Client: How does a nanobody grip a surface where greasy helical side chains lie beside charged groups and exposed backbone? My target is a YbaK/aminoacyl-tRNA synthetase-associated domain-containing protein from Intestinibaculum porci.

Target sequence: MTKEEVLQTLETLGITYTKVDHEAIETMDGLDKVEKQLNHRVAKNLFLTNRQKTRFYLLLTVGDKKFKTKELSHQINSARLSFGSGEDMERLLGCHPGSASILGLLNDQEGKVQLLIDEDLLQDDYICAHPCFNTSTLKMKKDDVITIFLPYVKHDYIAVKLIGE

Starting nanobody: QVQLQESGGGLVQPGGSLRLSCAASGSISNIFMLGWYRQAPGKQRELVAAIYMLGTIKYADSVKGRFTISRDNAKNTVYLQMNSLKPEDTAVYYCTALKPRGPNLYWGQGTQVTVSS

Computed backbone of the complex, before any changes:
Amino acid sequence: MTKEEVLQTLETLGITYTKVDHEAIETMDGLDKVEKQLNHRVAKNLFLTNRQKTRFYLLLTVGDKKFKTKELSHQINSARLSFGSGEDMERLLGCHPGSASILGLLNDQEGKVQLLIDEDLLQDDYICAHPCFNTSTLKMKKDDVITIFLPYVKHDYIAVKLIGE
Amino acid sequence: QVQLQESGGGLVQPGGSLRLSCAASGSISNIFMLGWYRQAPGKQRELVAAIYMLGTIKYADSVKGRFTISRDNAKNTVYLQMNSLKPEDTAVYYCTALKPRGPNLYWGQGTQVTVSS
Repeated sequence: MTKEEVLQTLETLGITYTKVDHEAIETMDGLDKVEKQLNHRVAKNLFLTNRQKTRFYLLLTVGDKKFKTKELSHQINSARLSFGSGEDMERLLGCHPGSASILGLLNDQEGKVQLLIDEDLLQDDYICAHPCFNTSTLKMKKDDVITIFLPYVKHDYIAVKLIGE
Repeated sequence: QVQLQESGGGLVQPGGSLRLSCAASGSISNIFMLGWYRQAPGKQRELVAAIYMLGTIKYADSVKGRFTISRDNAKNTVYLQMNSLKPEDTAVYYCTALKPRGPNLYWGQGTQVTVSS
């Protein structure tokens, strides 16, 4: 799945976006620069799996929270969760390493990835995420993502309450 | 395949109204979105209004409050009521249909809307 295919799909769906092109974000300074250009926080997208690799999850959370897998596992009544492999992420979400994204659900036609969204992000007017490539970041209206994109890709989400630190 | 037939375009004075219609036929049982795009000379094609399968309706900011999209499922027809028309609304208006599988975006032939004194 290419960046152009992701952008074309958003345009076809009538989902407007602001795009910032940048080098791969490897530092907090790089992230800060993108967030200032977009005037919005960028959601952290975490690809997770259970020990048996029979269930896969995509968690969107606030970037400044320290994610604890035990907190999430307990809340969704799942066995121990761990980060999914880059190979599984590319296979299921069509995302390059380091670029896990809610927009990767375009690739999950069999519905194998369960979306989890931090309740704090649901309070925002926008969601910022990569188009499955870590050299661009998009700002989209949250309501467009929830009410148009998610039904289009036939995914729902589970809202989760993450304390983090 | 989906076939889309548009009607209702024309010339109208500023402040006037037009109603566009688009009849959908063919393989129409699983359409995710029906809507209208427009393209003015020298500009990119833009979404004007859409109705999504689960009932969400979206309008471009430039037409909100002036245009109304509606759908008659029995006739498989989508309408665009355009009120308080402005010269900036001059464009070719395209009916569109999107199916959920694959890149299955279908377009009508387009109908010209001209808003001029």

Consultant: It has to bury nonpolar surface without stranding polar groups that give up their water. All structures and outcomes here are computed, not measured, and may be mistaken. Numbering is sequential along each chain, not an antibody scheme. Each design is compared with the parent, the best so far.

Client: What does phenylalanine 32 to methionine do in the binder's CDR1?

Consultant: The design is level by the score. Phe32 lies against the target's Leu13, Ile148, Pro151 and Tyr152; methionine keeps only Ile148 and Tyr152. With contacts also gained and lost elsewhere, the ring seems dispensable.

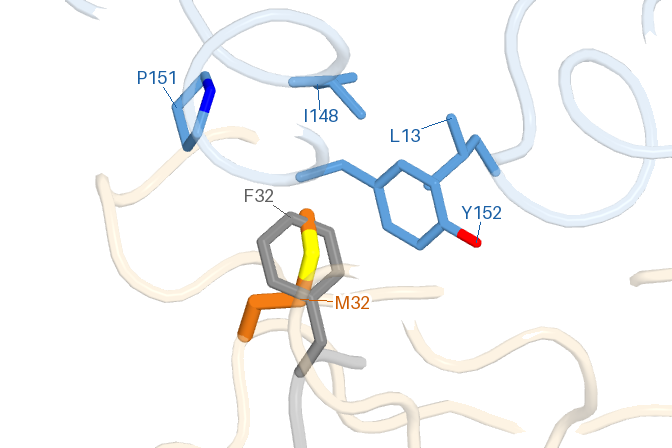
Phenylalanine 32 to methionine near target Leu13, Ile148, Pro151 and Tyr152, with the old side chain gray, the new orange and the target blue. Each close-up shows one of several predicted models, with close polar atoms joined by dashes; the description keeps to bonds found in a majority of the models.

Client: And leucine 105 to proline, in CDR3?

Consultant: The prediction is essentially unchanged. Both nonpolar side chains rest against the target's Thr12.

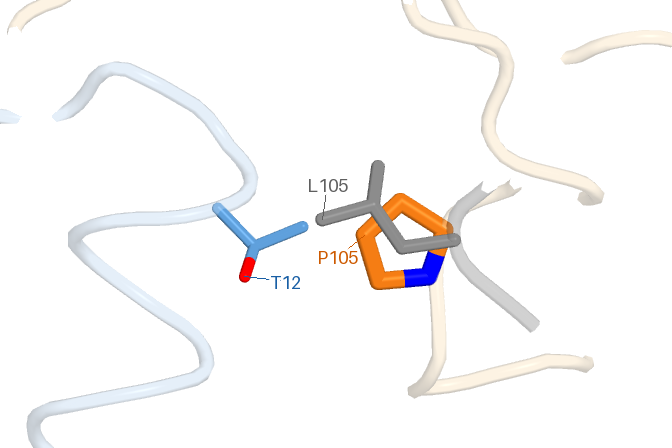
Leucine 105 to proline beside target Thr12.

Client: Proline 100 to alanine, in the same loop?

Consultant: It comes out even. Either residue only grazes the target's Tyr152, so there is little to lose.

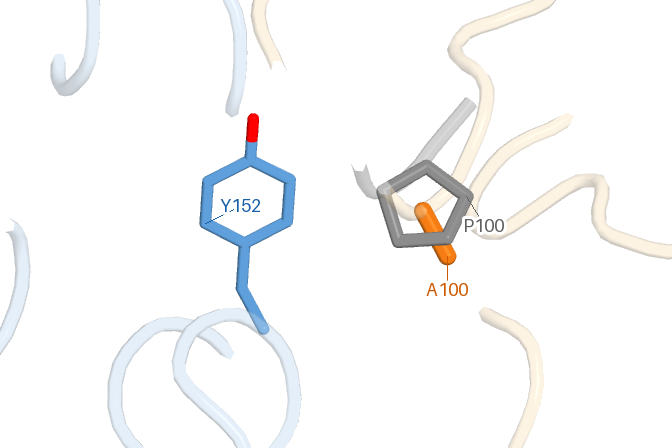
Proline 100 to alanine beside target Tyr152.

Client: What about phenylalanine 32 to glutamate?

Consultant: That is predicted to diminish binding greatly. No reliable bound arrangement emerges, probably because a carboxylate is costly to bury on the target's nonpolar patch.

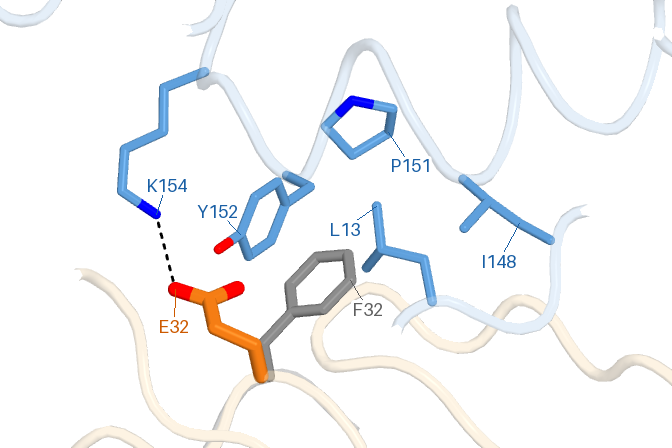
Phenylalanine 32 to glutamate near target Leu13, Ile148, Pro151, Tyr152 and Lys154.

Client: Methionine 53 to leucine, in CDR2?

Consultant: The score hardly moves. Neither side chain contacts the target consistently.

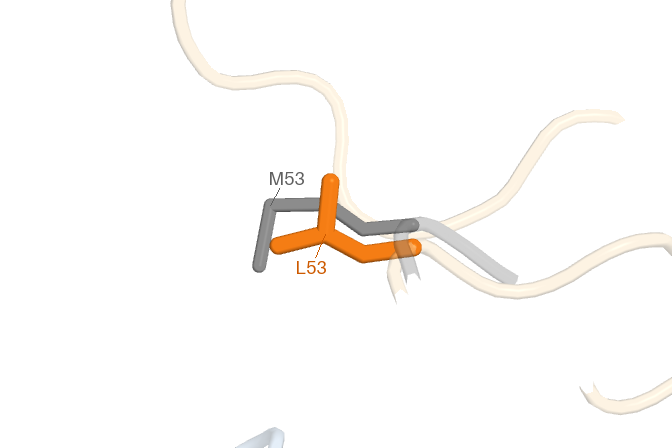
Methionine 53 to leucine, with no target residue close enough to draw.

Client: How does leucine 105 to arginine fare?

Consultant: It is inferior by the score. Arginine keeps the packing against the target's Thr12 and adds a hydrogen bond to it, which may not repay partly burying a charge.

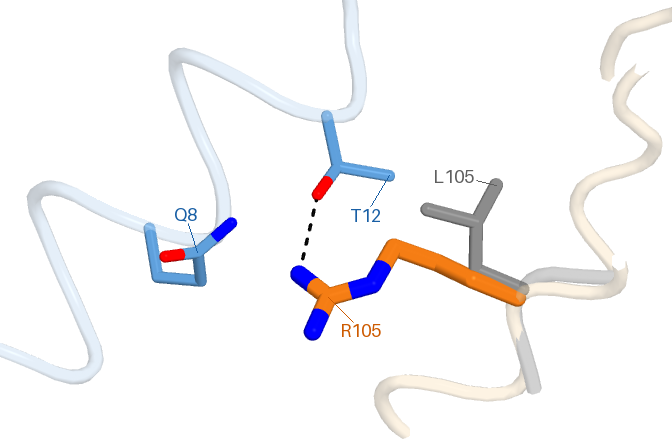
Leucine 105 to arginine near target Gln8 and Thr12.

Client: Glycine 102 to alanine, in CDR3?

Consultant: This comes out ahead in the prediction and becomes the parent. The contacts don't explain why: both residues merely brush the target's Tyr152, and the binder's framework Tyr37 and Leu47 lose their contacts. Replacing flexible glycine may steady the loop.

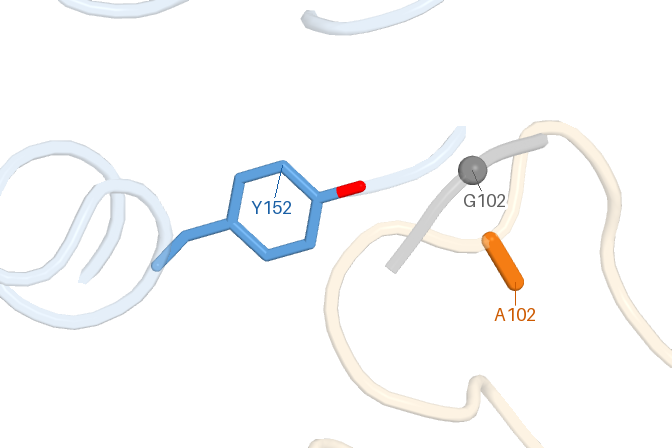
Glycine 102 to alanine beside target Tyr152.

Client: Then alanine 102 to lysine?

Consultant: It ties by the score, so alanine stays. The backbones of binder residues 101 and 102 hydrogen-bond to the target's Tyr152, without a net benefit.

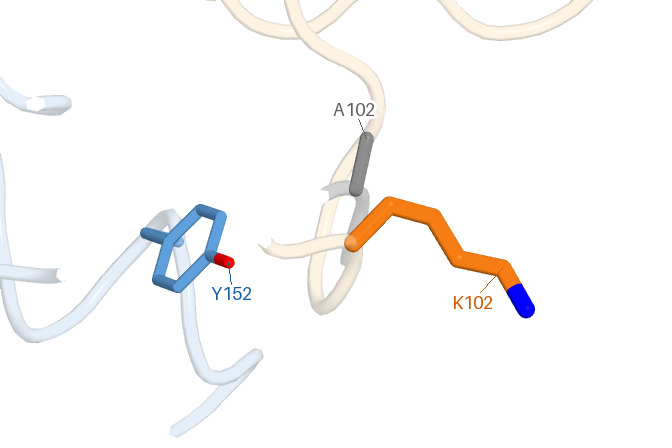
Alanine 102 to lysine beside target Tyr152.

Client: Phenylalanine 32 to tyrosine?

Consultant: The design falls behind in the prediction. The ring still meets the target's Leu13, Pro151 and Tyr152, but trades packing against Ile148 for a hydrogen bond to its backbone. As with glutamate, polarity seems unwelcome here.

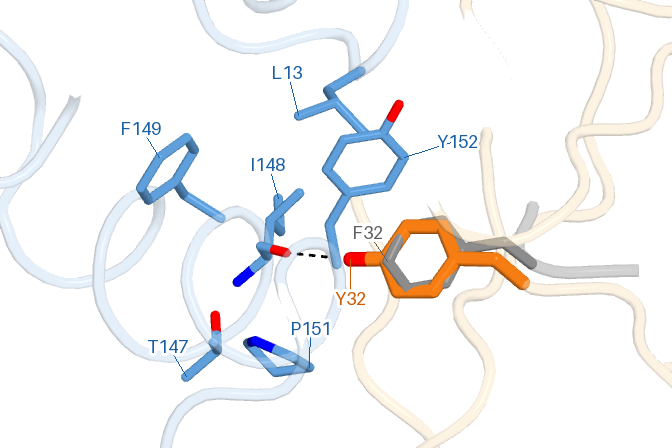
Phenylalanine 32 to tyrosine near target Leu13, Ile148, Pro151 and Tyr152.

Client: Arginine 101 to tyrosine, in CDR3?

Consultant: Predicted binding is about the same. Arginine touches the target's Gln109 and hydrogen-bonds through its own backbone to Tyr152. Tyrosine does both, adds packing, and bonds to the backbone of target Leu105, Asp108 and Val153. Extra contacts need not improve a design.

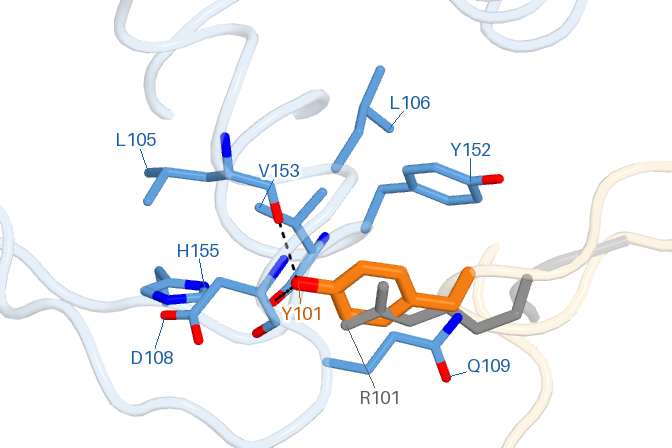
Arginine 101 to tyrosine near target Leu105, Leu106, Asp108, Gln109, Tyr152 and Val153.

Client: Isoleucine 31 to methionine, in CDR1?

Consultant: It is predicted to boost binding, and joins Ala102 in the parent. Neither residue holds a steady target contact, so the effect is presumably indirect. The binder's Met33 now meets target Leu13, while its Arg101 shifts from target Gln109 to Lys154, despite their like charges.

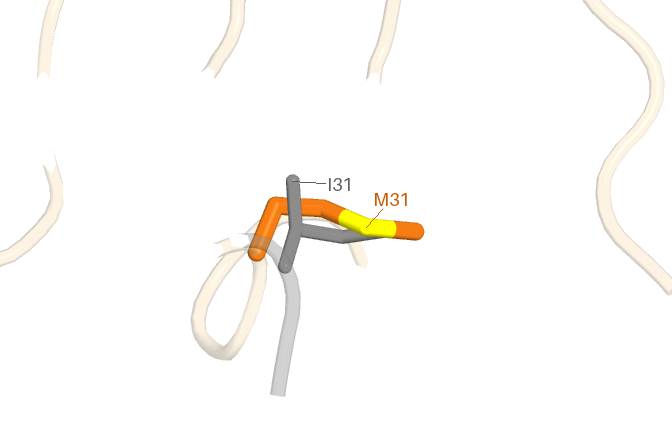
Isoleucine 31 to methionine, with no target residue close enough to draw.

Client: Lysine 58 to arginine, in CDR2?

Consultant: The two are equivalent by the score. Both form a salt bridge with the target's Asp144. Arginine exchanges a hydrogen bond to the target's Gly14 backbone for one to Thr147, plus packing against Ile148.

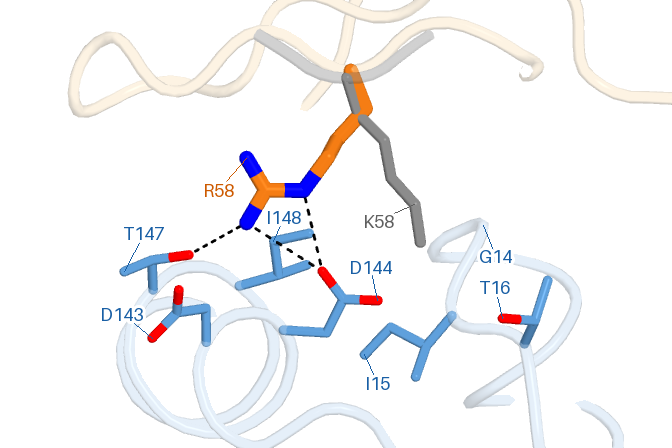
Lysine 58 to arginine near target Gly14, Asp144, Thr147 and Ile148.

Client: Tyrosine 52 to tryptophan, also in CDR2?

Consultant: That comes out far behind in the prediction. Tyrosine hydrogen-bonds to the target's Leu13 backbone and leans on Ile148; tryptophan yields no trustworthy complex. Its bulkier ring, lacking the hydroxyl, probably cannot reproduce that fit.

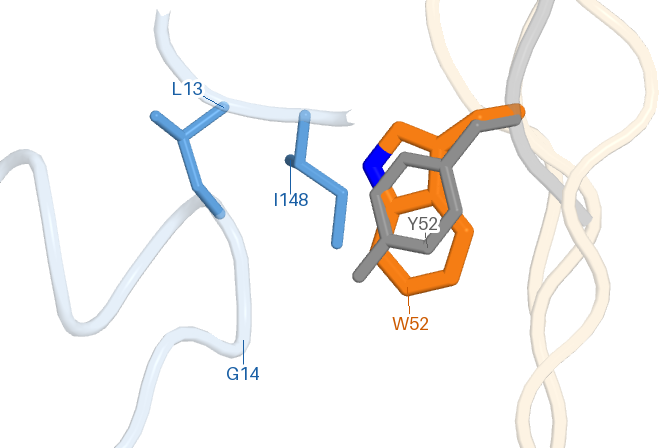
Tyrosine 52 to tryptophan near target Leu13, Gly14 and Ile148.

Client: Leucine 98 to alanine, in CDR3?

Consultant: By the score it is greatly inferior. Leucine sits against the target's Thr12, whereas alanine makes no lasting contact, likely leaving a gap.

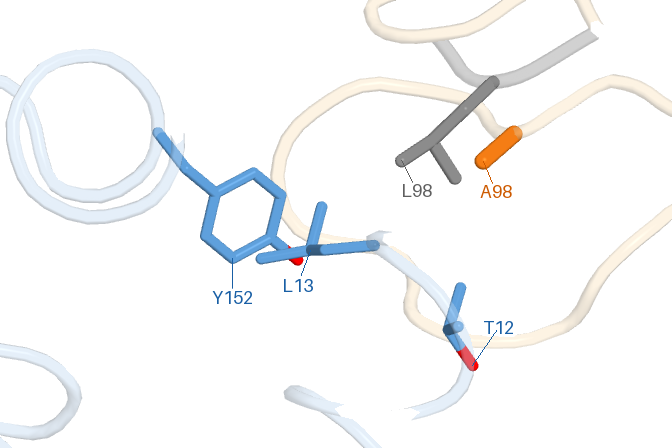
Leucine 98 to alanine near target Thr12, Leu13 and Tyr152.

Client: Phenylalanine 32 to valine?

Consultant: It is superior by the score and is carried forward. Of the ring's partners, valine keeps only the target's Tyr152. However, binder Tyr52 gains packing on target Leu13, binder Leu54 and Thr56 engage target Thr147, and the like-charge encounter eases. A smaller nonpolar residue may let CDR2 settle closer.

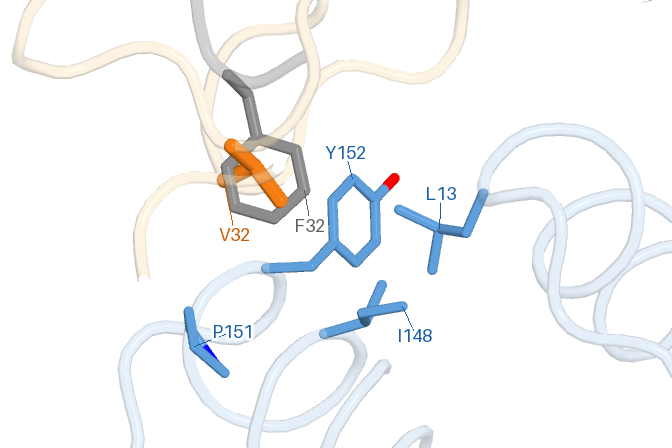
Phenylalanine 32 to valine near target Leu13, Ile148, Pro151 and Tyr152.

Client: Proline 100 to isoleucine?

Consultant: The prediction shows no real difference, so proline remains. It now rests on the target's Lys154, while isoleucine only skims that residue, Pro151 and Tyr152. As with alanine, this position appears tolerant.

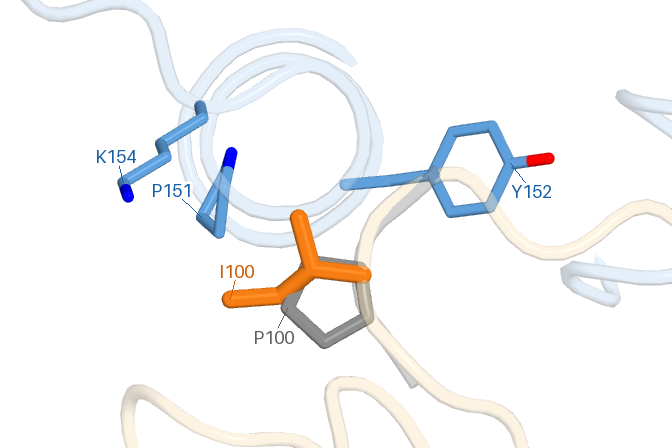
Proline 100 to isoleucine near target Pro151, Tyr152 and Lys154.

Client: Which design is best overall?

Consultant: The one combining isoleucine 31 to methionine, phenylalanine 32 to valine and glycine 102 to alanine. It is far ahead of the start in the prediction, with a confidently modelled interface.

Final nanobody: QVQLQESGGGLVQPGGSLRLSCAASGSISNMVMLGWYRQAPGKQRELVAAIYMLGTIKYADSVKGRFTISRDNAKNTVYLQMNSLKPEDTAVYYCTALKPRAPNLYWGQGTQVTVSS

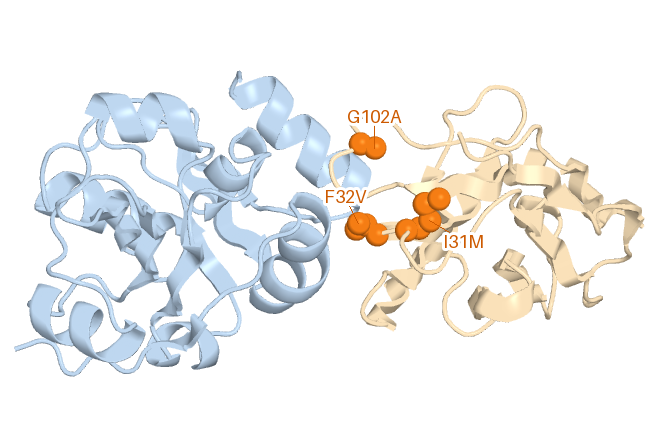
The final complex, with the target pale blue, the binder pale orange and the changed side chains as orange spheres.

Client: So what does this target want from a binder?

Consultant: The predictions favor nonpolar cover for the target's Thr12, Leu13, Ile148, Pro151 and Tyr152, with hydrogen bonds around it. On the binder, that means tyrosine at 52, leucine's bulk at 98, a compact hydrophobic residue at 32, and leucine or proline at 105. Lysine or arginine at 58 pairs with target Asp144, and binder residues 101 and 102 bond to target Tyr152 through their backbones. Methionine at 31 and alanine at 102 seem to help indirectly.

The predictions disfavor charge or a hydroxyl at binder position 32, arginine at 105, tryptophan at 52 and alanine at 98. An added hydrogen bond is no guarantee of a better design.